Changes to a nanobody against a response regulator receiver protein

Target, a response regulator receiver protein from Cytophagales (possibly one domain of it): MADDTRSIWLVDDDEDDLHLIQAAFFRAAPDLAIKALQDGDEVLAQLLSSPELPSLIMLDLNMTRTGGFQVLEAVRSDERYRQLPIVVLTTSTNPADQSRSKSLGASDFYSKPDHFDALTQLCKQLVRHWLSKQVD

Starting nanobody: QVQLAETGGGLVQPGGARTLSCAASESISKIYVMGWYRQAPGKPRELVAEITLKGSTSYGDSLKGRFTISRDNAANTVNLQMNNLAPEDTALYYCNAIGQEDGIFKLYWGQGTQVTVSS

Modelled complex:
């Protein structure tokens, strides 16, 4: 384990969106460790095999094999991960999706921004909120 | 080895126009975002314009619609059309890209091209 434990997992089956979100986090925090998963059903297995937890999981809802609600429910059903920050980042603007995400234990919910600058600003906000340490 | 090659800088009169161009090296396997930043003396570097692989654009707040960015994904080239230039646009303009080399995300900066608007 590195002394800097700042890491984020990105879970999204749209390769272009995944890469753009990676690019936005890279611009926001270039030293941040990022793990990209294109398949939602691998998330729990990857958590179980990982020597350290991520500081944050960014989770898309609309994935073809295992949707984000299923991933969220599976991860939260394991007591080891009940406090793990999971933030939904999805194309949905539906309030019902936001409410369901929260009831399943999502830490926050965002609709994907239309522009890269807006995505970068969101990533800076998420880094500040979820990965900030007192001494930085 | 030059990874981002900028052209188009120089001296221009107020009200004039310029096109900056930036070509990315073929060694960069995929470029997700390309664009331009600028830095005037004594000021922090600021976003001018950027464009994603999907064509989505972002512009700095102070440009008031005077600048247009375009991208040729096949040529890995980005162009910045600057119109109605004013002395406050005088700056060193840097091409910027986020892409991958050998599966690793990297941030690329050009050496910069100077645009000087005579006062």
């Amino acid at each position: 384990m590195a002394d800097d434990t700042r890491s984020i997992w990105l879970v999204d089956d749209d390769e272009d969106d995944l890469h753009l979100i990676q690019a936005a986090f890279f611009r926001a925090a270039p030293d941040l460790a990022i793990k990209a998963l294109q398949d939602g059903d691998e998330v729990l297995a990857q958590l179980l095999s990982s020597p350290e937890l991520p500081s944050l999981i960014m989770l898309d809802l609309n994935m073809t094999r295992t949707g984000g609600f299923q991933v969220l429910e599976a991860v939260r059903s394991d007591e080891r991960y009940r406090q793990l920050p999971i933030v939904v980042l999805t194309t949905s603007t539906n309030p019902a999706d936001q409410s369901r995400s929260k009831s399943l234990g999502a830490s926050d919910f965002y609709s994907k921004p239309d522009h890269f600058d807006a995505l970068t600003q969101l990533c800076k906000q998420l880094v500040r909120h979820w990965l900030s340490k007192q001494v930085d | 080895q030059v990874q981002l090659a900028e052209t188009g800088g120089g001296l221009v009169q107020p009200g004039g126009a310029r096109t900056l161009s930036c070509a990315a090296s073929e060694s960069i396997s995929k470029i997700y975002v390309m664009g331009w930043y600028r830095q005037a003396p004594g000021k922090p570097r600021e976003l001018v314009a950027e464009i994603t692989l999907k064509g989505s654009t972002s512009y700095g707040d102070s440009l008031k619609g005077r600048f247009t960015i375009s991208r040729d994904n096949a040529a890995n080239t980005v162009n910045l059309q600057m119109n109605n230039l004013a002395p406050e646009d005088t700056a060193l303009y840097y091409c910027n890209a986020i892409g991958q080399e050998d599966g690793i995300f990297k941030l690329y900066w050009g050496q910069g091209t100077q645009v000087t608007v005579s006062s």

The site has two parts. A mostly helical stretch of the target runs from the acidic Asp14, Glu15, Asp16 and Asp17 through His19, Leu20, Gln22 and Ala23 to Phe26 and Arg27. Beside it lie the loop residues Asp114 and His115 and the helical Phe116 and Asp117. Numbering is sequential along each chain, without an antibody scheme, and all residues named from 30 to 107 belong to the binder. Every structure and binding effect here is computed, and none is measured. Each mutant is compared with the template, the best design up to that point.

The first mutant is K30N+Y32L, in CDR1. Lys30 has no steady contact, while Tyr32 packs on the target's His19 and hydrogen-bonds to it. Following these changes, the binder is predicted to bind much less tightly. It cannot be placed reliably on the target. Losing the ring against His19 is a plausible cause, though the pair leaves this open.

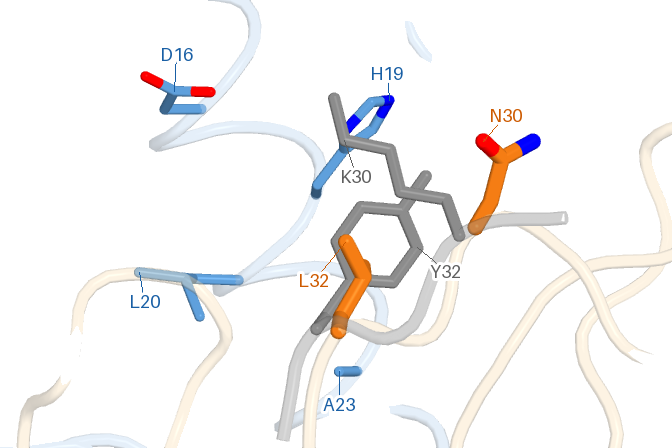
K30N+Y32L near target Asp16, His19, Leu20 and Ala23, with old side chains gray, new ones orange and target residues blue. These views use one predicted model apiece and draw its polar contacts as dashes; only those that persist from model to model count as bonds in the text.

V33S+E50D changes Val33 in CDR1 and Glu50 in CDR2. Both pack on the target's Phe116, and Glu50 also forms a salt bridge with Arg27. It seems from the model that this variant binds far less strongly than the template. No dependable pose emerges. Serine is polar and aspartate has a shorter reach, so either could leave Phe116 poorly covered.

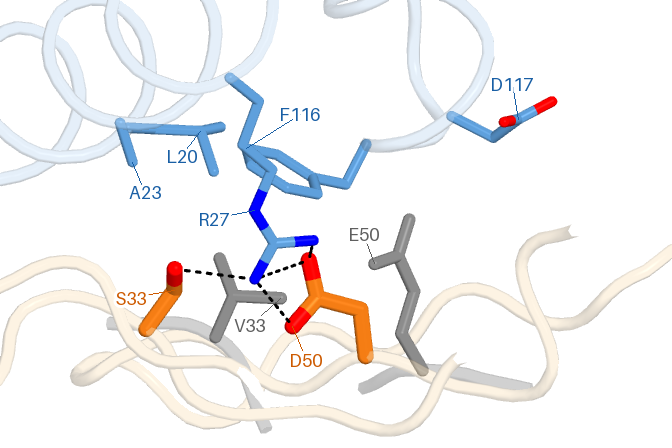
V33S+E50D with target Leu20, Ala23, Arg27, Phe116 and Asp117.

V33F alone puts an aromatic ring where valine rests on the target's Phe116. Against the template, the variant is predicted to bind much more weakly. Its position on the target is uncertain, but the likely explanation is a space that fits valine and has no room for a ring.

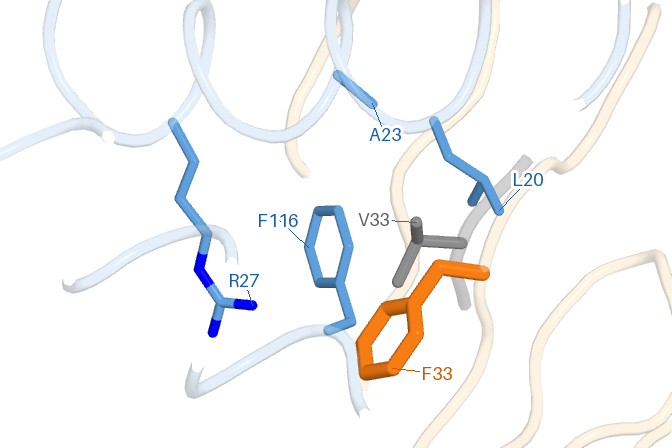
V33F with target Leu20, Ala23, Arg27 and Phe116.

V33M+I98W enlarges that valine along with Ile98 in CDR3, which packs on the target's Ala23 and Arg27. With these changes, the binder is expected to bind far less tightly. Again the complex is poorly defined. Crowding in the middle of the interface is a reasonable guess, and either side chain could cause it.

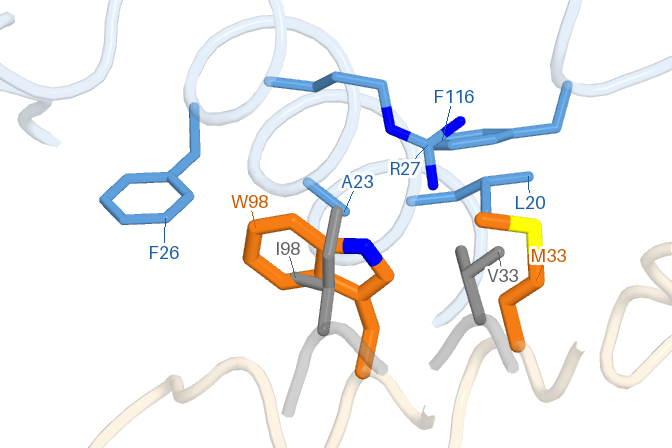
V33M+I98W with target Leu20, Ala23, Phe26, Arg27 and Phe116.

Y32F+F105Y removes one hydroxyl and adds another. Tyr32 hydrogen-bonds to the target's His19, and Phe105 in CDR3 lies on His19, Gln22 and Ala23. This variant appears in the prediction to bind more strongly, and it becomes the template. Phe32 packs on His19 and Ala23. Tyr105 hydrogen-bonds to His19 and Gln22 while packing on Gln22, Ala23 and Phe26. The hydroxyl may be better placed at 105, where it serves both polar neighbours, but the credit belongs to the pair.

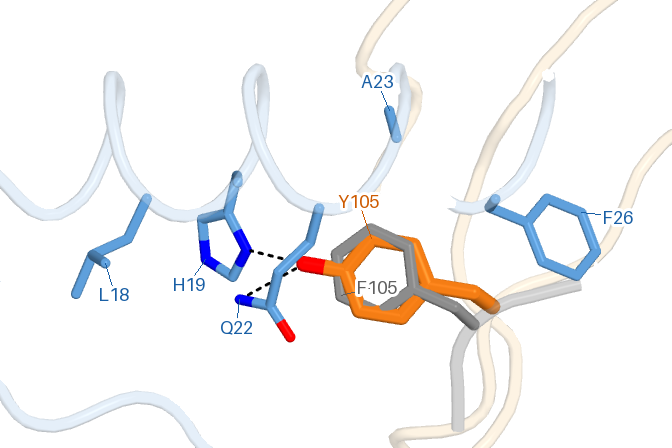
F105Y with target Leu18, His19, Gln22, Ala23 and Phe26.

In S58R+I98V, the CDR2 serine only grazes the target's His115, Phe116 and Asp117, whereas Ile98 packs on Ala23, Arg27 and Phe116. Set beside the template, the variant is computed to be a far weaker binder. There is no trustworthy pose to inspect. Arginine may be too large despite the nearby aspartate, or valine may leave a gap.

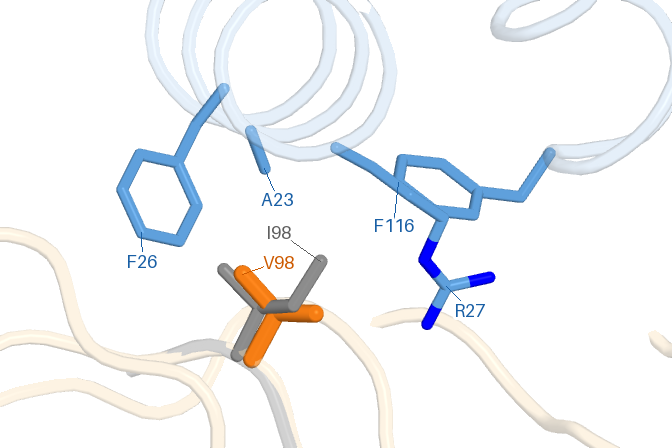
I98V with target Ala23, Phe26, Arg27 and Phe116.

L107E replaces a CDR3 leucine that now just brushes the target's Phe26. Following this change, the binder is predicted to bind more tightly, and Glu107 is carried forward. It forms a salt bridge with the target's Arg27. A marginal hydrophobic contact has been traded for a complementary charge, which probably explains the gain.

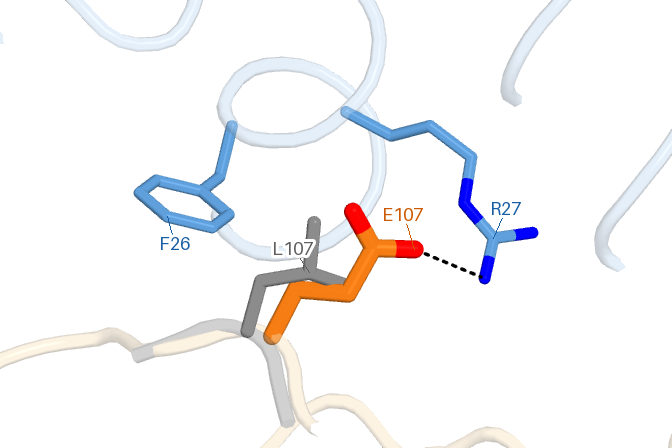
L107E with target Phe26 and Arg27.

F32L substitutes an aliphatic side chain for the ring on the target's His19 and Ala23. The model suggests that this variant binds much less strongly. Leu32 touches the same residues, and Lys30 gains packing on His19, as do Ile98 and Glu107 on Phe26. However, CDR2 loses Leu53's packing on Asp16, Lys54's salt bridge with Asp14 and Ser56's hydrogen bond to the Asp114 backbone. A flat ring at 32 may help seat the whole binder, which would also fit the result of K30N+Y32L.

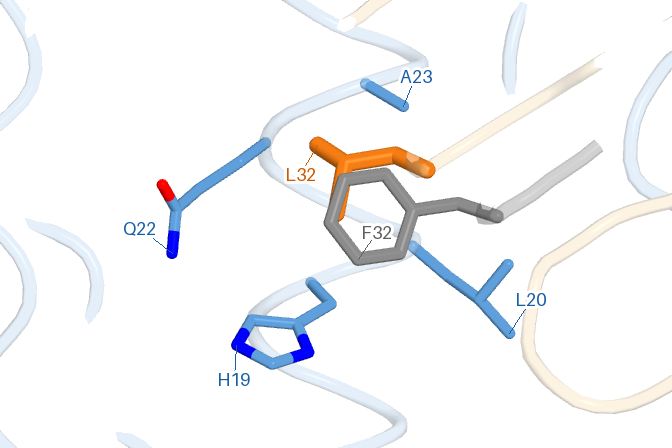
F32L with target His19, Leu20, Gln22 and Ala23.

K54R+T57A lies in CDR2. Lys54 forms salt bridges with the target's Asp14 and Asp17 and packs on Asp16 and Leu20, while Thr57 hardly reaches His115. Variant and template are predicted to bind about equally, so the template stays. Arg54 adds a salt bridge with Asp16 but gives up the packing, and Ala57 hydrogen-bonds to His115 through its backbone. The acidic patch seems to accept either positive side chain.

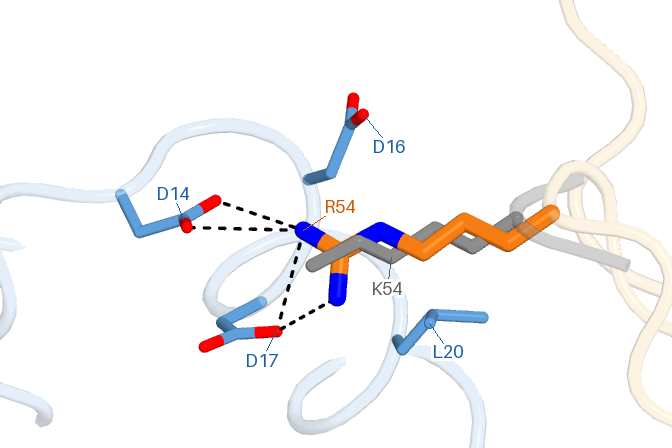
K54R with target Asp14, Asp16, Asp17 and Leu20.

Q100L changes a CDR3 glutamine in only faint contact with the target's His19. After this change, the binder is expected to bind about as tightly as the template, which is retained. Leucine is just as peripheral, so its hydrophobic surface presumably finds little to cover.

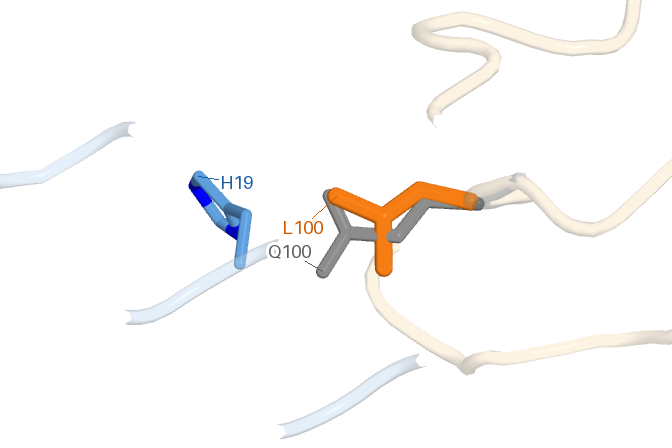
Q100L with target His19.

T52G+L53R alters neighbours in CDR2. Thr52 packs on the target's Leu20 and Phe116, and Leu53 on Asp16. In the prediction, this variant seems to bind far less strongly. Gly52 has no steady contact, Arg53 scarcely meets Asp16, and Lys54 comes off Leu20. Uncovering Leu20 is a likely cost, and glycine may loosen the loop. The arginine forms no salt bridge to compensate, even with acids close by.

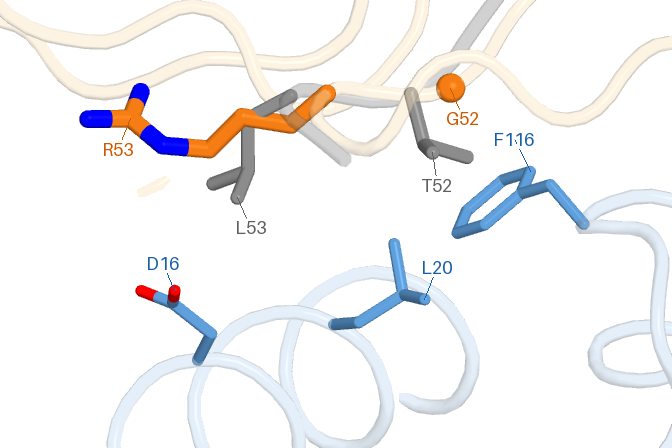
T52G+L53R with target Asp16, Leu20 and Phe116.

I98T+Y105F changes the isoleucine on the target's Ala23, Arg27 and Phe116, and the tyrosine that hydrogen-bonds to His19 and Gln22. Compared with the template, the variant has much weaker predicted binding. Thr98 keeps only Ala23. Phe105 retains the ring's packing without the hydrogen bonds, and Glu107 loses its salt bridge with Arg27, although Lys30 gains packing on His19. Both lost bulk at 98 and the missing hydroxyl could contribute.

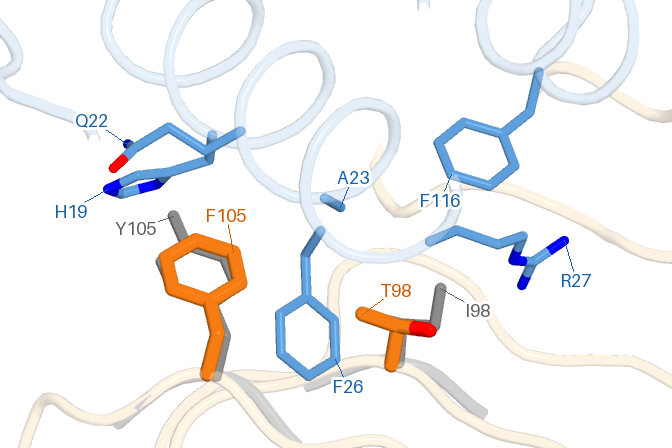
I98T+Y105F with target His19, Gln22, Ala23, Phe26, Arg27 and Phe116.

E50N+T57Y replaces the glutamate paired with the target's Arg27 and the threonine at the edge of His115. Following these changes, the binder is predicted to bind less tightly. Asn50 hydrogen-bonds to Asp117 instead, and Tyr57 makes a backbone hydrogen bond to His115, which needs no ring. Thr52 leaves Phe116, Leu53 leaves Asp16 and Lys54 leaves Leu20. Looser CDR2 packing may matter as well as the lost charge.

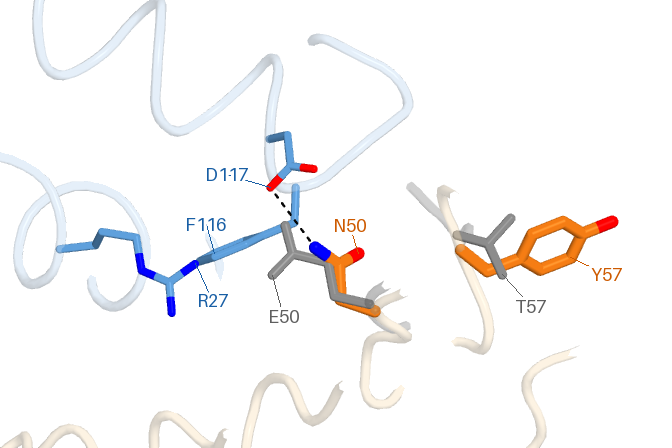
E50N+T57Y with target Arg27, Phe116 and Asp117.

T52F+S58L brings in larger hydrophobic side chains. Thr52 sits on the target's Leu20 and Phe116, and in this template Ser58 packs on Asp117 and hydrogen-bonds to its backbone. The modelled variant appears to bind far less strongly. It settles into no convincing pose. Phenylalanine may overfill the space at 52, and leucine has no polar group to replace the serine's hydroxyl.

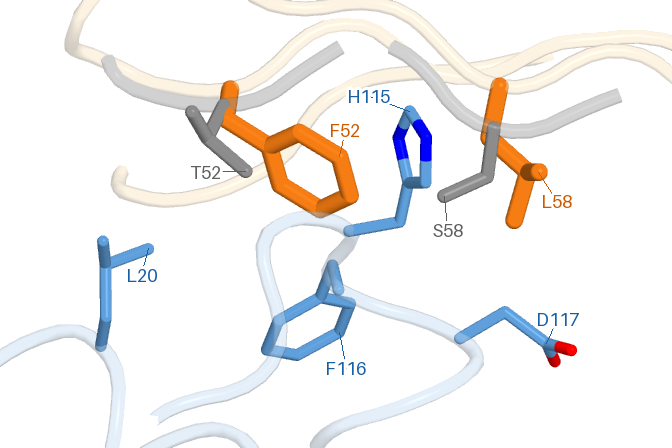
T52F+S58L with target Leu20, His115, Phe116 and Asp117.

S56T+S58N changes the CDR2 serines that hydrogen-bond to the backbones of the target's Asp114 and Asp117, respectively. Of variant and template, the variant is predicted to bind tighter, and both changes are kept. Thr56 only skims Asp114, while Asn58 packs on His115 and hydrogen-bonds to it. Glu50 gains packing on Asp117 and a hydrogen bond to the Phe116 backbone but loses its salt bridge with Arg27, so that bridge looks dispensable here. Thr52 also leaves Phe116, and Leu53 leaves Asp16. Asparagine may suit His115, but these mixed contacts do not clearly explain the gain.

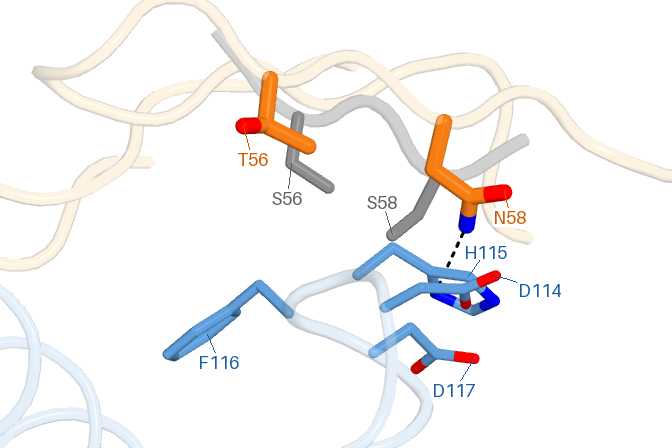
S56T+S58N with target Asp114, His115, Phe116 and Asp117.

In K30R+L53I, Lys30 lightly touches the target's His19 and Leu53 now has no steady partner. With these changes, the binder is expected to bind more tightly, and it becomes the template. Arg30 forms a salt bridge with Glu15 and a hydrogen bond with His19. Ile53 packs on Asp16 and Leu20, and Lys54 regains Asp17 and Leu20, though the binder's Leu47 loses packing on Asp117. Arginine's broad charged tip and isoleucine's branched shape may each fit this acidic end of the helix better.

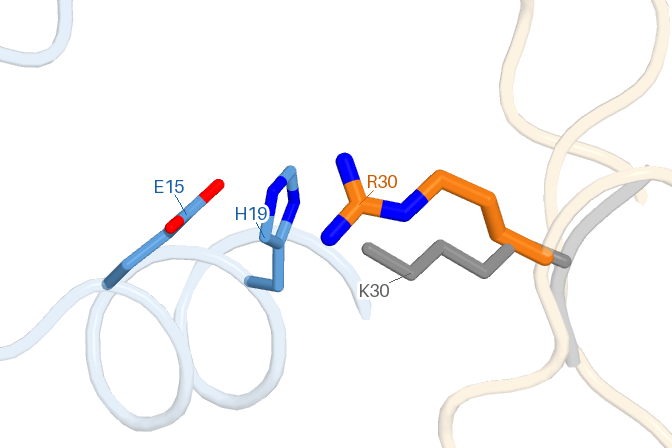
K30R with target Glu15 and His19.

F32Y+K106R restores the hydroxyl to the ring on the target's His19 and Ala23, and changes a CDR3 lysine that grazes Phe26. It seems that this variant binds about as strongly as the template in the model, and neither change is adopted. Tyr32 hydrogen-bonds to His19, but Arg30 loses its bonds to Glu15 and His19, so the effects may cancel. Arg106 remains at the margin.

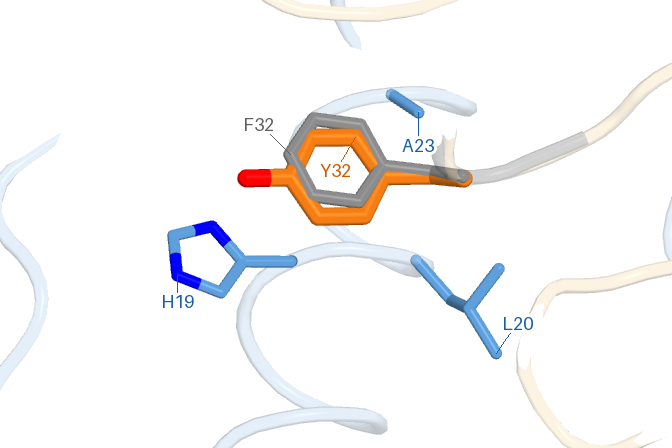
F32Y with target His19, Leu20 and Ala23.

The best design carries K30R+Y32F+L53I+S56T+S58N+F105Y+L107E. It is predicted to bind far more tightly than the starting nanobody, with a confidently modelled interface.

Final nanobody: QVQLAETGGGLVQPGGARTLSCAASESISRIFVMGWYRQAPGKPRELVAEITIKGTTNYGDSLKGRFTISRDNAANTVNLQMNNLAPEDTALYYCNAIGQEDGIYKEYWGQGTQVTVSS

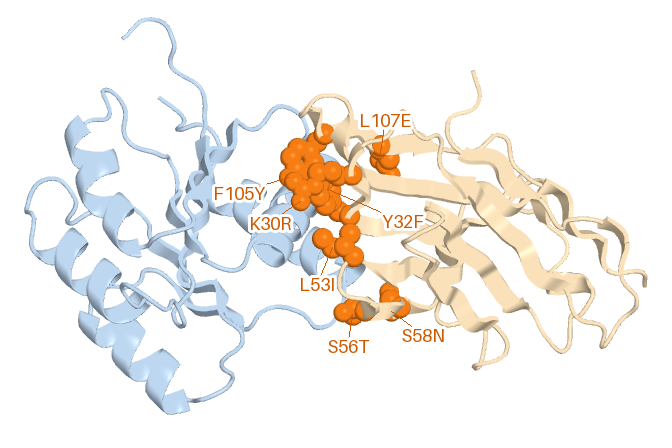
The final complex, with the target pale blue, the binder pale orange and side chains that differ from the start as orange spheres.

For this target, the predictions favor a closely fitted centre, with the binder's Val33, Thr52, Ile53 and Ile98 covering the target's Leu20, Ala23 and Phe116. They favor an aromatic ring at 32 against His19, and tyrosine at 105 to combine packing with hydrogen bonds to His19 and Gln22. Around that centre they favor complementary charges: Arg30 for Glu15, lysine or arginine at 54 for the aspartates, and Glu107 for Arg27, which also hydrogen-bonds to the binder's Tyr37 and Asn96. Glu50 packs on Phe116 and Asp117, while modest polar side chains, Thr56 and Asn58, suit His115.

The predictions argue against leucine at 32 and phenylalanine at 33. Every mutant that shrinks or enlarges 33, 52 or 98 also fares much worse, and so do those with a long or hydrophobic side chain at 58, though most of that evidence comes from paired changes. The substitutions tried at 100 and 106 offer no predicted gain.